# A nanobody against a putative bacterial nucleotidyltransferase

The target is a putative nucleotidyltransferase from bacteria: MAEVPVEIENILRKYIARVKQRKQVSKAYLYGSYAKGSAGRWSDIDIAIISPDFSHDLFDERVFLMKEALRLDDRIEPSPFRPEDFTLDNPLVNEISSSGIEISTD

The starting nanobody, numbered sequentially rather than by an antibody scheme, is: EVQLLESGGGEVQPGGSLRLSCAASGFTVDDYLMSWYRQAPGKQREWVSVIFDAGKTLYAESVKGRFTISRDNAKNTLYLQMSSLRAEDTAVYYCAKADFRDYRITRVYWGQGTLVTVKP

The predicted pose of the binder on its target:
């Protein structure tokens, strides 16, 4: 399992804290190159945010999540999910389940 | 008055490419969140791509790596470069300008749409 750099973990904890000011966060997962240990200096920080508070129009929630990311670190690339949509039928969820790293939401 | 006029749609073979344009008037495209949506026959309109006023771009997973959103401030025009087109990309494509408040979209202005048909 890839080790998450301390800098990345710290950034994501701050990011989740900012999101929680407005929405519950039930689960969060780092995925993509940082989770696989293949990240370079310019890699996106891919994070999945699962919230029962997200509307079914996830584009609005993606805009919200990205506006928060831009205030902290523009490498953050968020993907919103409602809990019921976080299923293995979704290819992205399958990737997250296989190589993703859960980030504490506490 | 906000106006959005899409162009560049047409018929294309699978694997082909098209560039869509959205000429804007009544505002400056660089100052706003600009997006592309599409609506396939019998389906709900779905988001395709967005470019933020700061320049960050995001894509729907189904088009990531194949489509590129961009803008040209001198022409006040939004673009969508589409490549590796597939039959499921067949849809009317819409340019959209979004206003937002409190980190949420509050109003969307739509163009009239341009049809893209990817032959089977």
């Amino acid at each position: 399992m890839a080790e998450v750099p301390v800098e990345i973990e710290n950034i994501l904890r701050k990011y989740i804290a900012r999101v929680k000011q407005r929405k519950q966060v039930s689960k969060a997962y780092l995925y993509g190159s940082y989770a696989k240990g293949s990240a370079g200096r310019w890699s996106d920080i891919d994070i999945a945010i699962i919230s029962p508070d997200f509307s079914h129009d996830l584009f609005d929630e993606r805009v919200f999540l990205m506006k928060e990311a831009l205030r902290l670190d523009d490498r953050i690339e968020p993907s919103p999910f409602r809990p019921e949509d976080f299923t293995l039928d979704n290819p992205l969820v399958n990737e997250i389940s296989s190589s993703g790293i859960e980030i504490s939401t506490d | 008055e906000v106006q959005l006029l899409e162009s560049g749609g047409g018929e294309v073979q699978p694997g082909g490419s098209l560039r869509l344009s959205c000429a804007a008037s009544g505002f400056t495209v660089d100052d706003y969140l600009m997006s592309w949506y599409r609506q396939a026959p019998g389906k709900q309109r779905e988001w395709v791509s967005v470019i933020f006023d700061a320049g960050k771009t995001l894509y729907a997973e189904s088009v990531k790596g194949r489509f590129t959103i961009s803008r040209d401030n001198a022409k006040n025009t939004l673009y969508l470069q589409m490549s590796s087109l597939r039959a499921e990309d067949t849809a009317v494509y819409y340019c959209a300008k979004a206003d937002f408040r409190d980190y949420r979209i509050t109003r969307v202005y739509w163009g009239q749409g341009t049809l893209v048909t990817v032959k089977p």

All structures and outcomes here are computed predictions, plausible but untested by experiment.

## The nanobody's binding loops

The first variant combines L58Y in CDR2 with Y103V in CDR3, and predicted affinity falls. One position gains an aromatic ring and the other loses one. Neither design can be placed reliably on the target, so contacts cannot explain the difference. The start remains the incumbent, the best design so far.

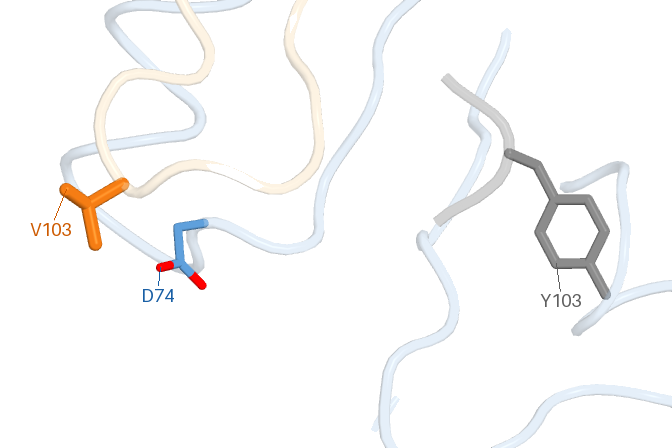
Y103V near target Asp74, with the old binder laid onto the new pose, the old side chain gray, the new one orange and target residues blue. Throughout, dashed lines are the polar contacts of just the one model drawn; the text follows the consensus of the predictions, so the two can differ.

With D30S in CDR1 and D53E in CDR2, predicted affinity rises sharply. The nanobody now takes a definite pose, in which Glu53 forms a salt bridge with target Lys67 and Ser30 makes no lasting contact. Glutamate's extra methylene may bring the charge within reach, though neither edit is tested alone. Both are carried forward.

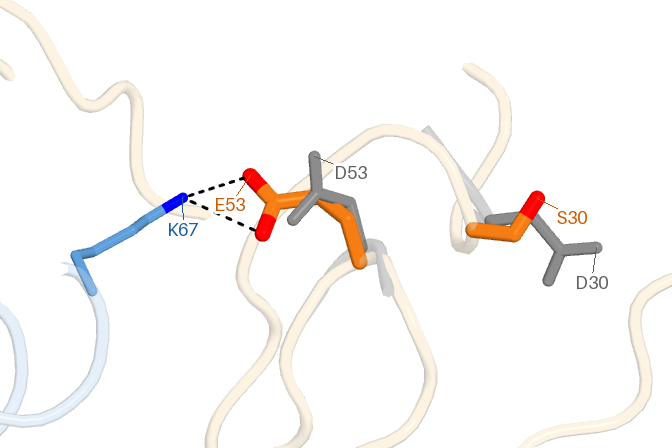
D53E and D30S, shown with target Lys67.

## CDR2 and the target helix

Next come F52W, E53Q and K56L, all in CDR2, and computed binding goes down steeply. In the incumbent, Phe52 lies against Val63, Met66, Lys67 and Leu70 of a target helix, while Lys56 forms salt bridges with target Asp44 and Glu77. The variant has no dependable pose, perhaps because it enlarges the ring while removing complementary charges.

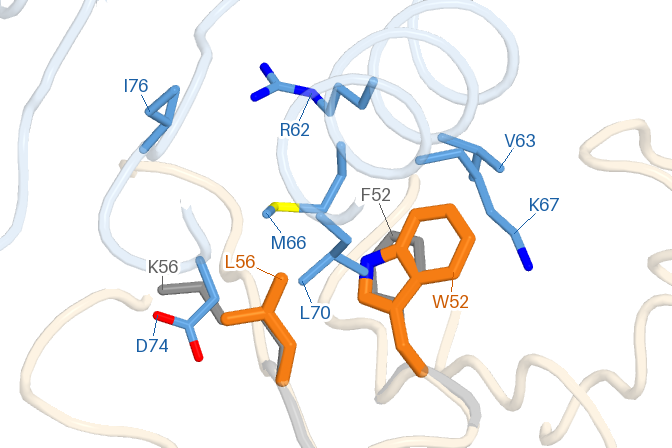
F52W and K56L laid onto the earlier pose, with target Val63, Met66, Lys67, Leu70 and Asp74.

V50I, F52M and L58H together bring a large decrease in predicted affinity. These CDR2 positions supply hydrophobic contact: Val50 meets target Phe59, Phe52 covers the helix, and Leu58 rests against target Met66 and Glu77. Reshaping them all may spoil the fit, and the binding geometry becomes uncertain.

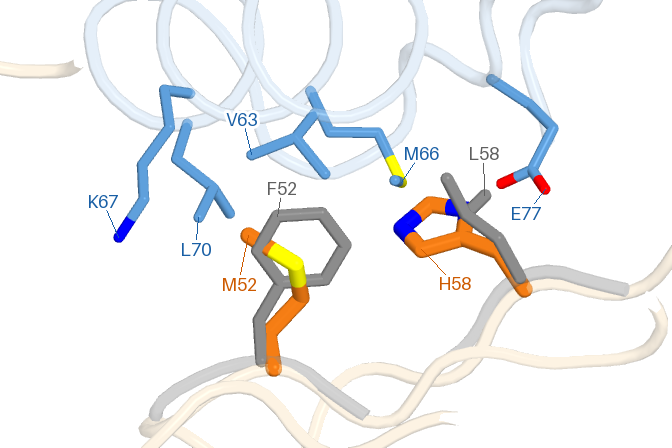
F52M and L58H beside target Val63, Met66, Lys67, Leu70 and Glu77.

## The CDR3 aromatics and the CDR2 flank

When CDR3 receives F100Y and Y103T, predicted affinity decreases. Phe100 touches target Val63 and Lys67, whereas Tyr100 here keeps only Lys67. Thr103 retains Tyr103's hydrogen bond to target Arg22 and its contact with target Phe64, and also reaches Lys67, but it no longer lies against the arginine. A new salt bridge from binder Asp102 to Arg22 apparently does not make up for the lost packing.

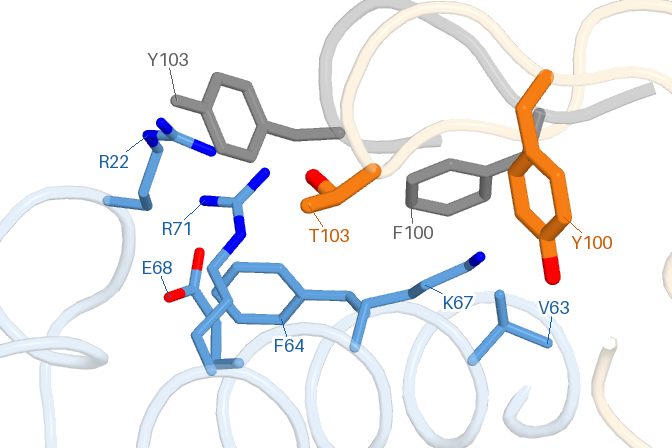
Y103T and F100Y with target Arg22, Val63, Phe64 and Lys67.

The single edit L58R makes predicted affinity fall a long way. Leucine's contacts with target Met66 and Glu77 give way to an unresolved pose. Arginine might seem a natural partner for the glutamate, but the result suggests that a compact, nonpolar side chain matters more here.

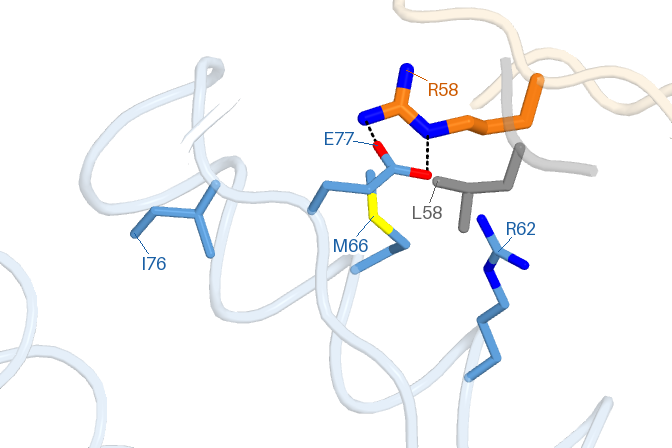
L58R among target Arg62, Met66, Ile76 and Glu77.

For L33G, L58D and I105E, computed binding goes down sharply. In the incumbent, Leu33 of CDR1 touches target Val63, Leu58 meets target Met66 and Glu77, and Ile105 of CDR3 covers target Phe59 and Val63. The variant finds no settled position, plausibly because it removes a side chain and puts acids beside nonpolar surface and a glutamate.

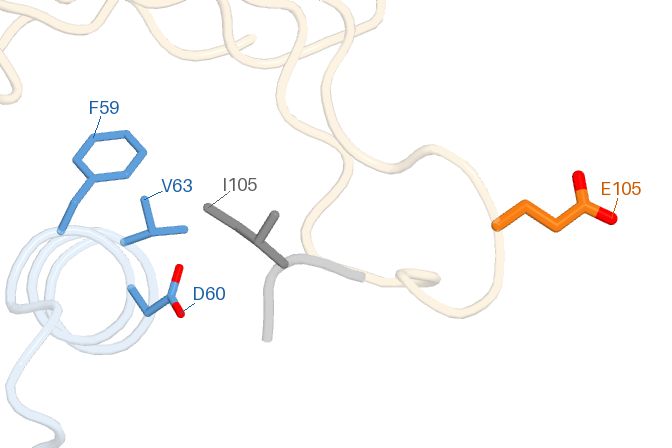
I105E laid onto the earlier pose, with target Phe59, Asp60 and Val63.

A variant carrying F52L, K56L and F100G shows a large fall in predicted affinity. It gives up the phenyl rings that lie against target Val63 and Lys67, along with the charge that pairs with target Asp44 and Glu77. No reliable pose remains, and the separate costs cannot be told apart.

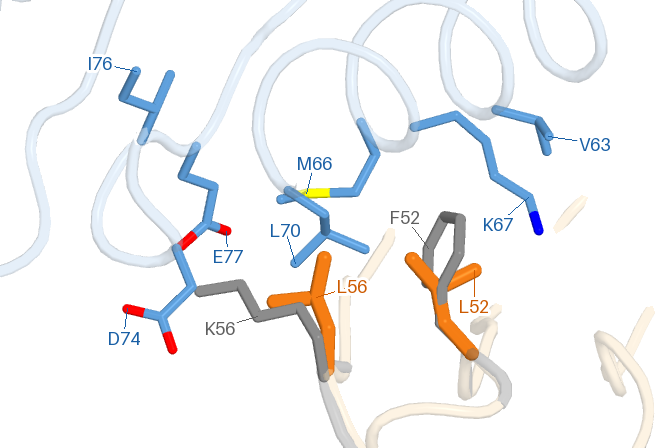
K56L and F52L laid onto the earlier pose, with target Val63, Met66, Lys67, Leu70 and Glu77.

With F100Y alone, computed binding goes up greatly. Tyrosine meets target Val63 and Lys67 just as phenylalanine does, so the contacts do not explain the gain, although a hydroxyl may suit the partly polar surroundings of a lysine. Tyr100 joins the incumbent. The comparison also points to Y103T as the liability in the earlier pairing.

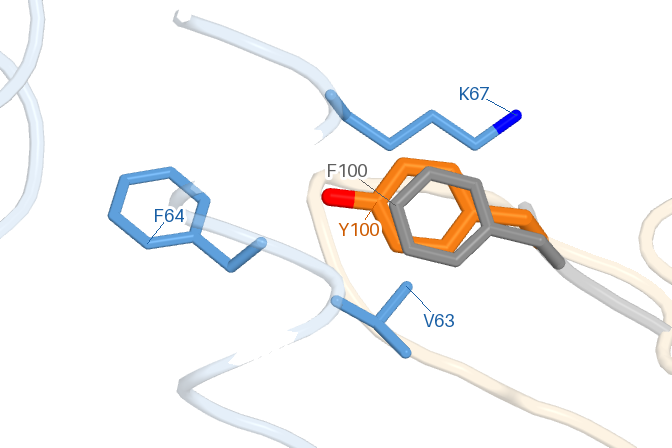
F100Y beside target Val63, Phe64 and Lys67.

Predicted affinity decreases steeply under F52L and Y100D. Both edits remove rings from the helical surface around target Val63 and Lys67, and the nanobody's placement becomes doubtful. Aspartate could in principle pair with the lysine, but it offers little to cover the valine.

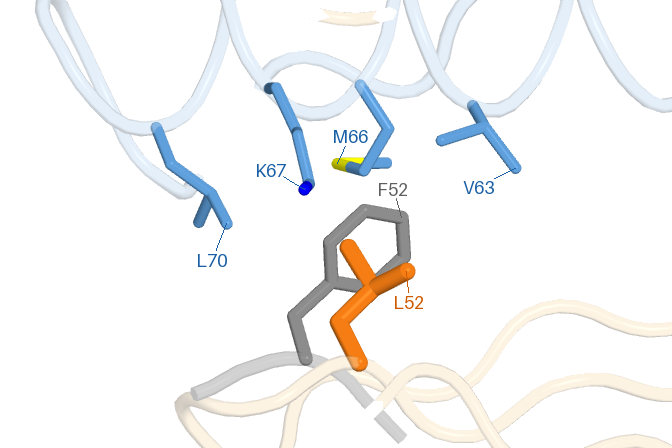
F52L with target Val63, Met66, Lys67 and Leu70.

Y100L and Y103N replace the tyrosines at these CDR3 positions, and predicted affinity falls. Leu100 keeps target Lys67 but loses Val63, which binder Ile105 also releases. Asn103 trades target Arg22 and Phe64 for Lys67. Binder Lys56 gains contacts, including a salt bridge to target Asp44, yet these seem a poor exchange for broad aromatic surfaces.

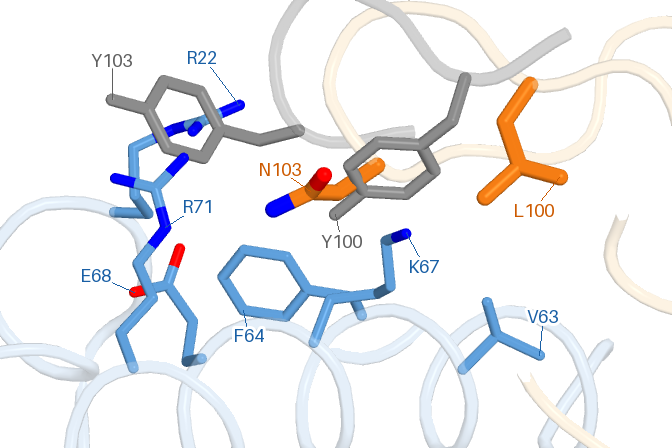
Y103N and Y100L with target Arg22, Val63, Phe64 and Lys67.

Pairing E53P with L58N sends computed binding far down. Pro53 loses the salt bridge to target Lys67 and may also constrain CDR2. Asn58 still touches target Met66, but replaces leucine's packing against target Arg62 and Glu77 with hydrogen bonds. Further hydrogen bonds appear elsewhere, though such bonds may yield little when their partners must first shed water.

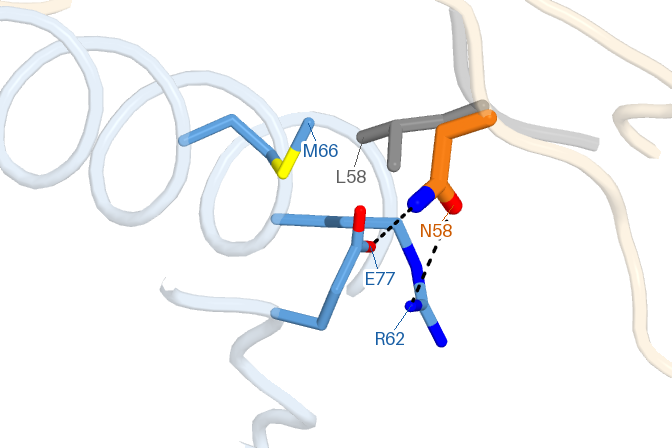
L58N beside target Arg62, Met66 and Glu77.

## The target surface from Phe59 to Leu70

L33I, A54S and A98L alter one residue in each CDR, and predicted affinity increases. Leu98 reaches target Phe59, where alanine makes no steady contact. Ile33 only grazes target Val63 and Lys67, which Leu33 meets more fully, while Ser54 newly brushes target Leu70. Binder Lys56 also gains a hydrogen bond to the backbone of target Asp74. Better burial of Phe59 is a plausible reason, but no edit is isolated, and all three pass into the incumbent.

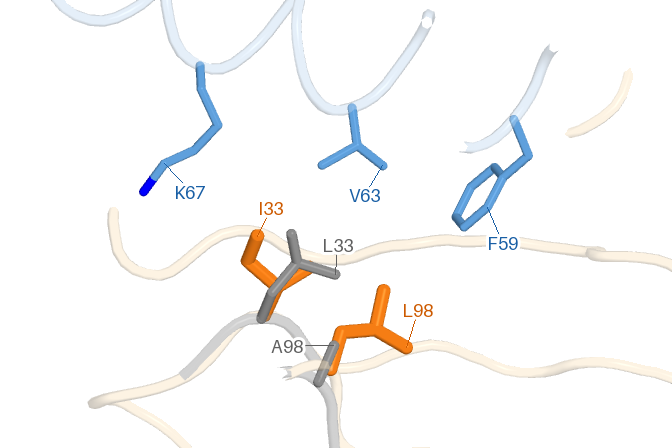
L33I and A98L with target Phe59, Val63 and Lys67.

On its own, F52W makes computed binding go down. Tryptophan touches the same target residues as phenylalanine, namely Val63, Met66, Lys67 and Leu70, but binder Leu58 loses its contact with Met66. The larger ring seems to fit at its neighbor's expense.

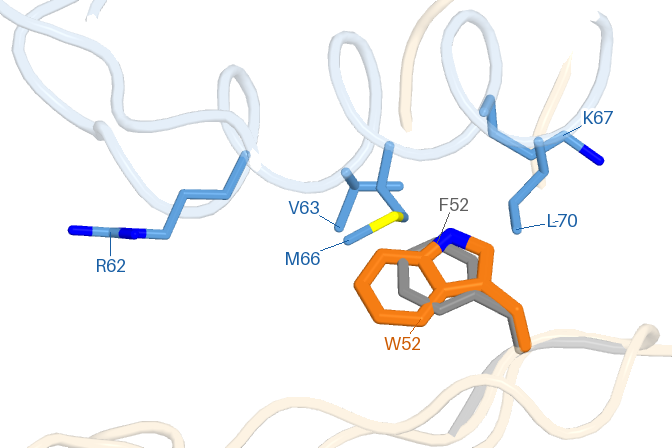
F52W among target Arg62, Val63, Met66, Lys67 and Leu70.

When L58H accompanies F52W, predicted affinity falls sharply. His58 keeps target Met66 and hydrogen-bonds to target Glu77, but lacks leucine's contact with target Arg62. Binder Trp47 also leaves that arginine, and neither Trp52 nor Lys56 reaches target Leu70. Since the loss exceeds that of F52W alone, histidine appears to add a cost in this setting.

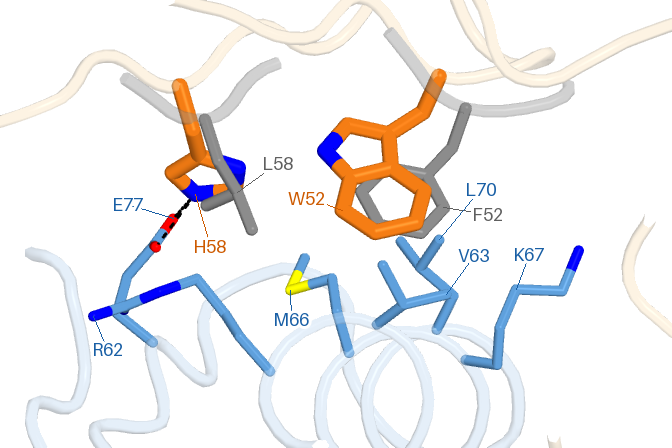
F52W and L58H with target Arg62, Met66, Leu70 and Glu77.

The combination of L58V, L98V and Y100D gives a large decrease in predicted affinity. In the incumbent, Leu58 spans target Arg62, Met66 and Glu77, Leu98 meets target Phe59, and Tyr100 covers target Val63, Phe64 and Lys67. Each replacement is shorter and may fail to reach its partners, and no clear pose emerges.

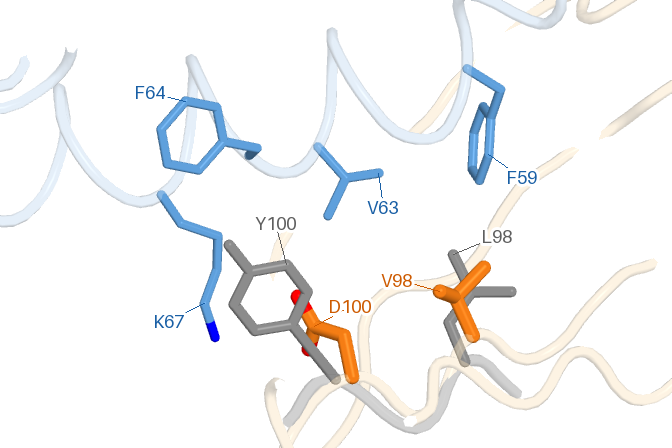
Y100D and L98V beside target Phe59, Val63, Phe64 and Lys67.

## The core and rim of the interface

With I33R and S54Y, computed binding goes down heavily. Ile33 only skims target Val63 and Lys67, as Ser54 does target Leu70, yet the variant cannot be placed with confidence. Light contact need not mean spare room: the bulkier side chains may crowd the helix, and arginine may repel the lysine.

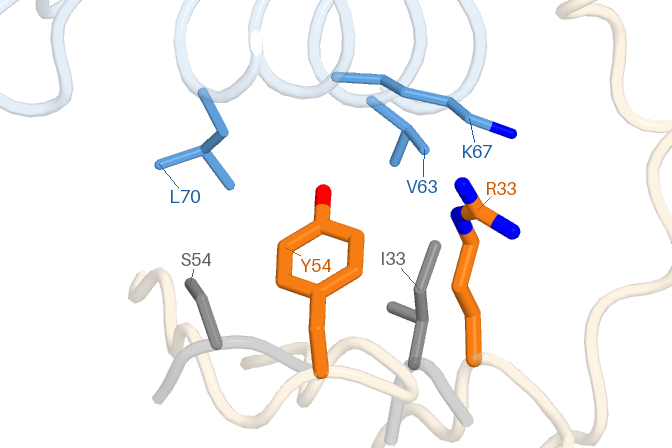
I33R and S54Y with target Val63, Lys67 and Leu70.

Predicted affinity falls steeply for V50M, K56N and I105M. In the incumbent, the branched Val50 and Ile105 both meet target Phe59, while Lys56 stretches across target Met66 and Leu70 to the backbone of Asp74. Flexible methionines may fit less snugly, and asparagine lacks lysine's reach, but the variant's pose is too uncertain to confirm either idea.

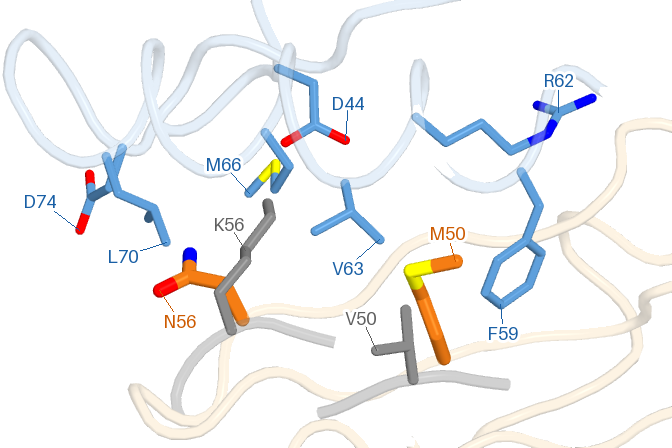
K56N and V50M with target Asp44, Phe59, Met66, Leu70 and Asp74.

V29F, S54N and Y103G are applied together, and predicted affinity decreases. Position 29 in CDR1 has no lasting target contact before or after, and Asn54 meets target Leu70 more fully than serine does. Gly103 loses the hydrogen bond to target Arg22 and keeps only glancing contact with it and Phe64, while binder Ile105 leaves target Asp60. The missing tyrosine is a likely contributor, and the incumbent stands.

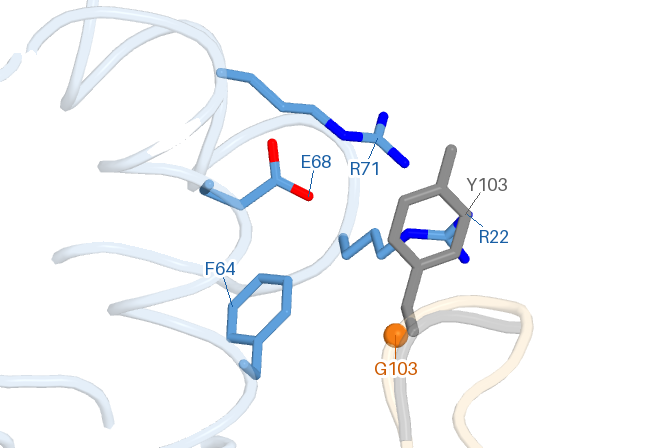
Y103G beside target Arg22, Phe64, Glu68 and Arg71.

## The whole interface

The best design carries D30S, L33I, D53E, A54S, A98L and F100Y. It has a confidently modelled interface and a predicted affinity far above that of the start. Its sequence is: EVQLLESGGGEVQPGGSLRLSCAASGFTVSDYIMSWYRQAPGKQREWVSVIFESGKTLYAESVKGRFTISRDNAKNTLYLQMSSLRAEDTAVYYCAKLDYRDYRITRVYWGQGTLVTVKP

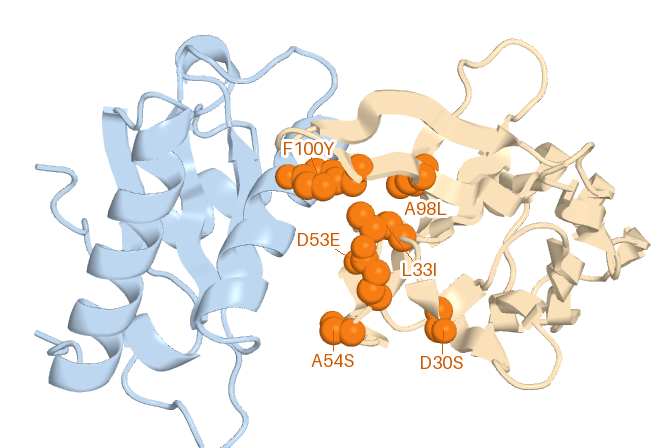
The final complex, with the target pale blue, the binder pale orange and the side chains that differ from the start as orange spheres.

The predictions favor a binder that covers the target's helical surface from Phe59 to Leu70 with closely fitted, largely hydrophobic side chains. Target Phe59 is met by framework Tyr37 and Trp47 and by the aliphatic Val50, Leu98 and Ile105. Farther along, aromatic rings are preferred: phenylalanine over tryptophan at binder position 52, tyrosine over phenylalanine at 100, and tyrosine at 103 against target Arg22 and Phe64. Leucine suits position 58, between target Arg62, Met66 and Glu77.

The favored charged residues are long ones. Binder Glu53 pairs with target Lys67, and binder Lys56 offers both a hydrocarbon stem for packing and a hydrogen bond to the backbone of target Asp74.

The predictions disfavor charged or polar replacements for Leu58, loss of the aromatic rings, shortening of Lys56, and bulky residues at 33 and 54 together, although most of this evidence comes from combined edits. Where a variant gains hydrogen bonds or salt bridges while giving up packing, predicted affinity still falls.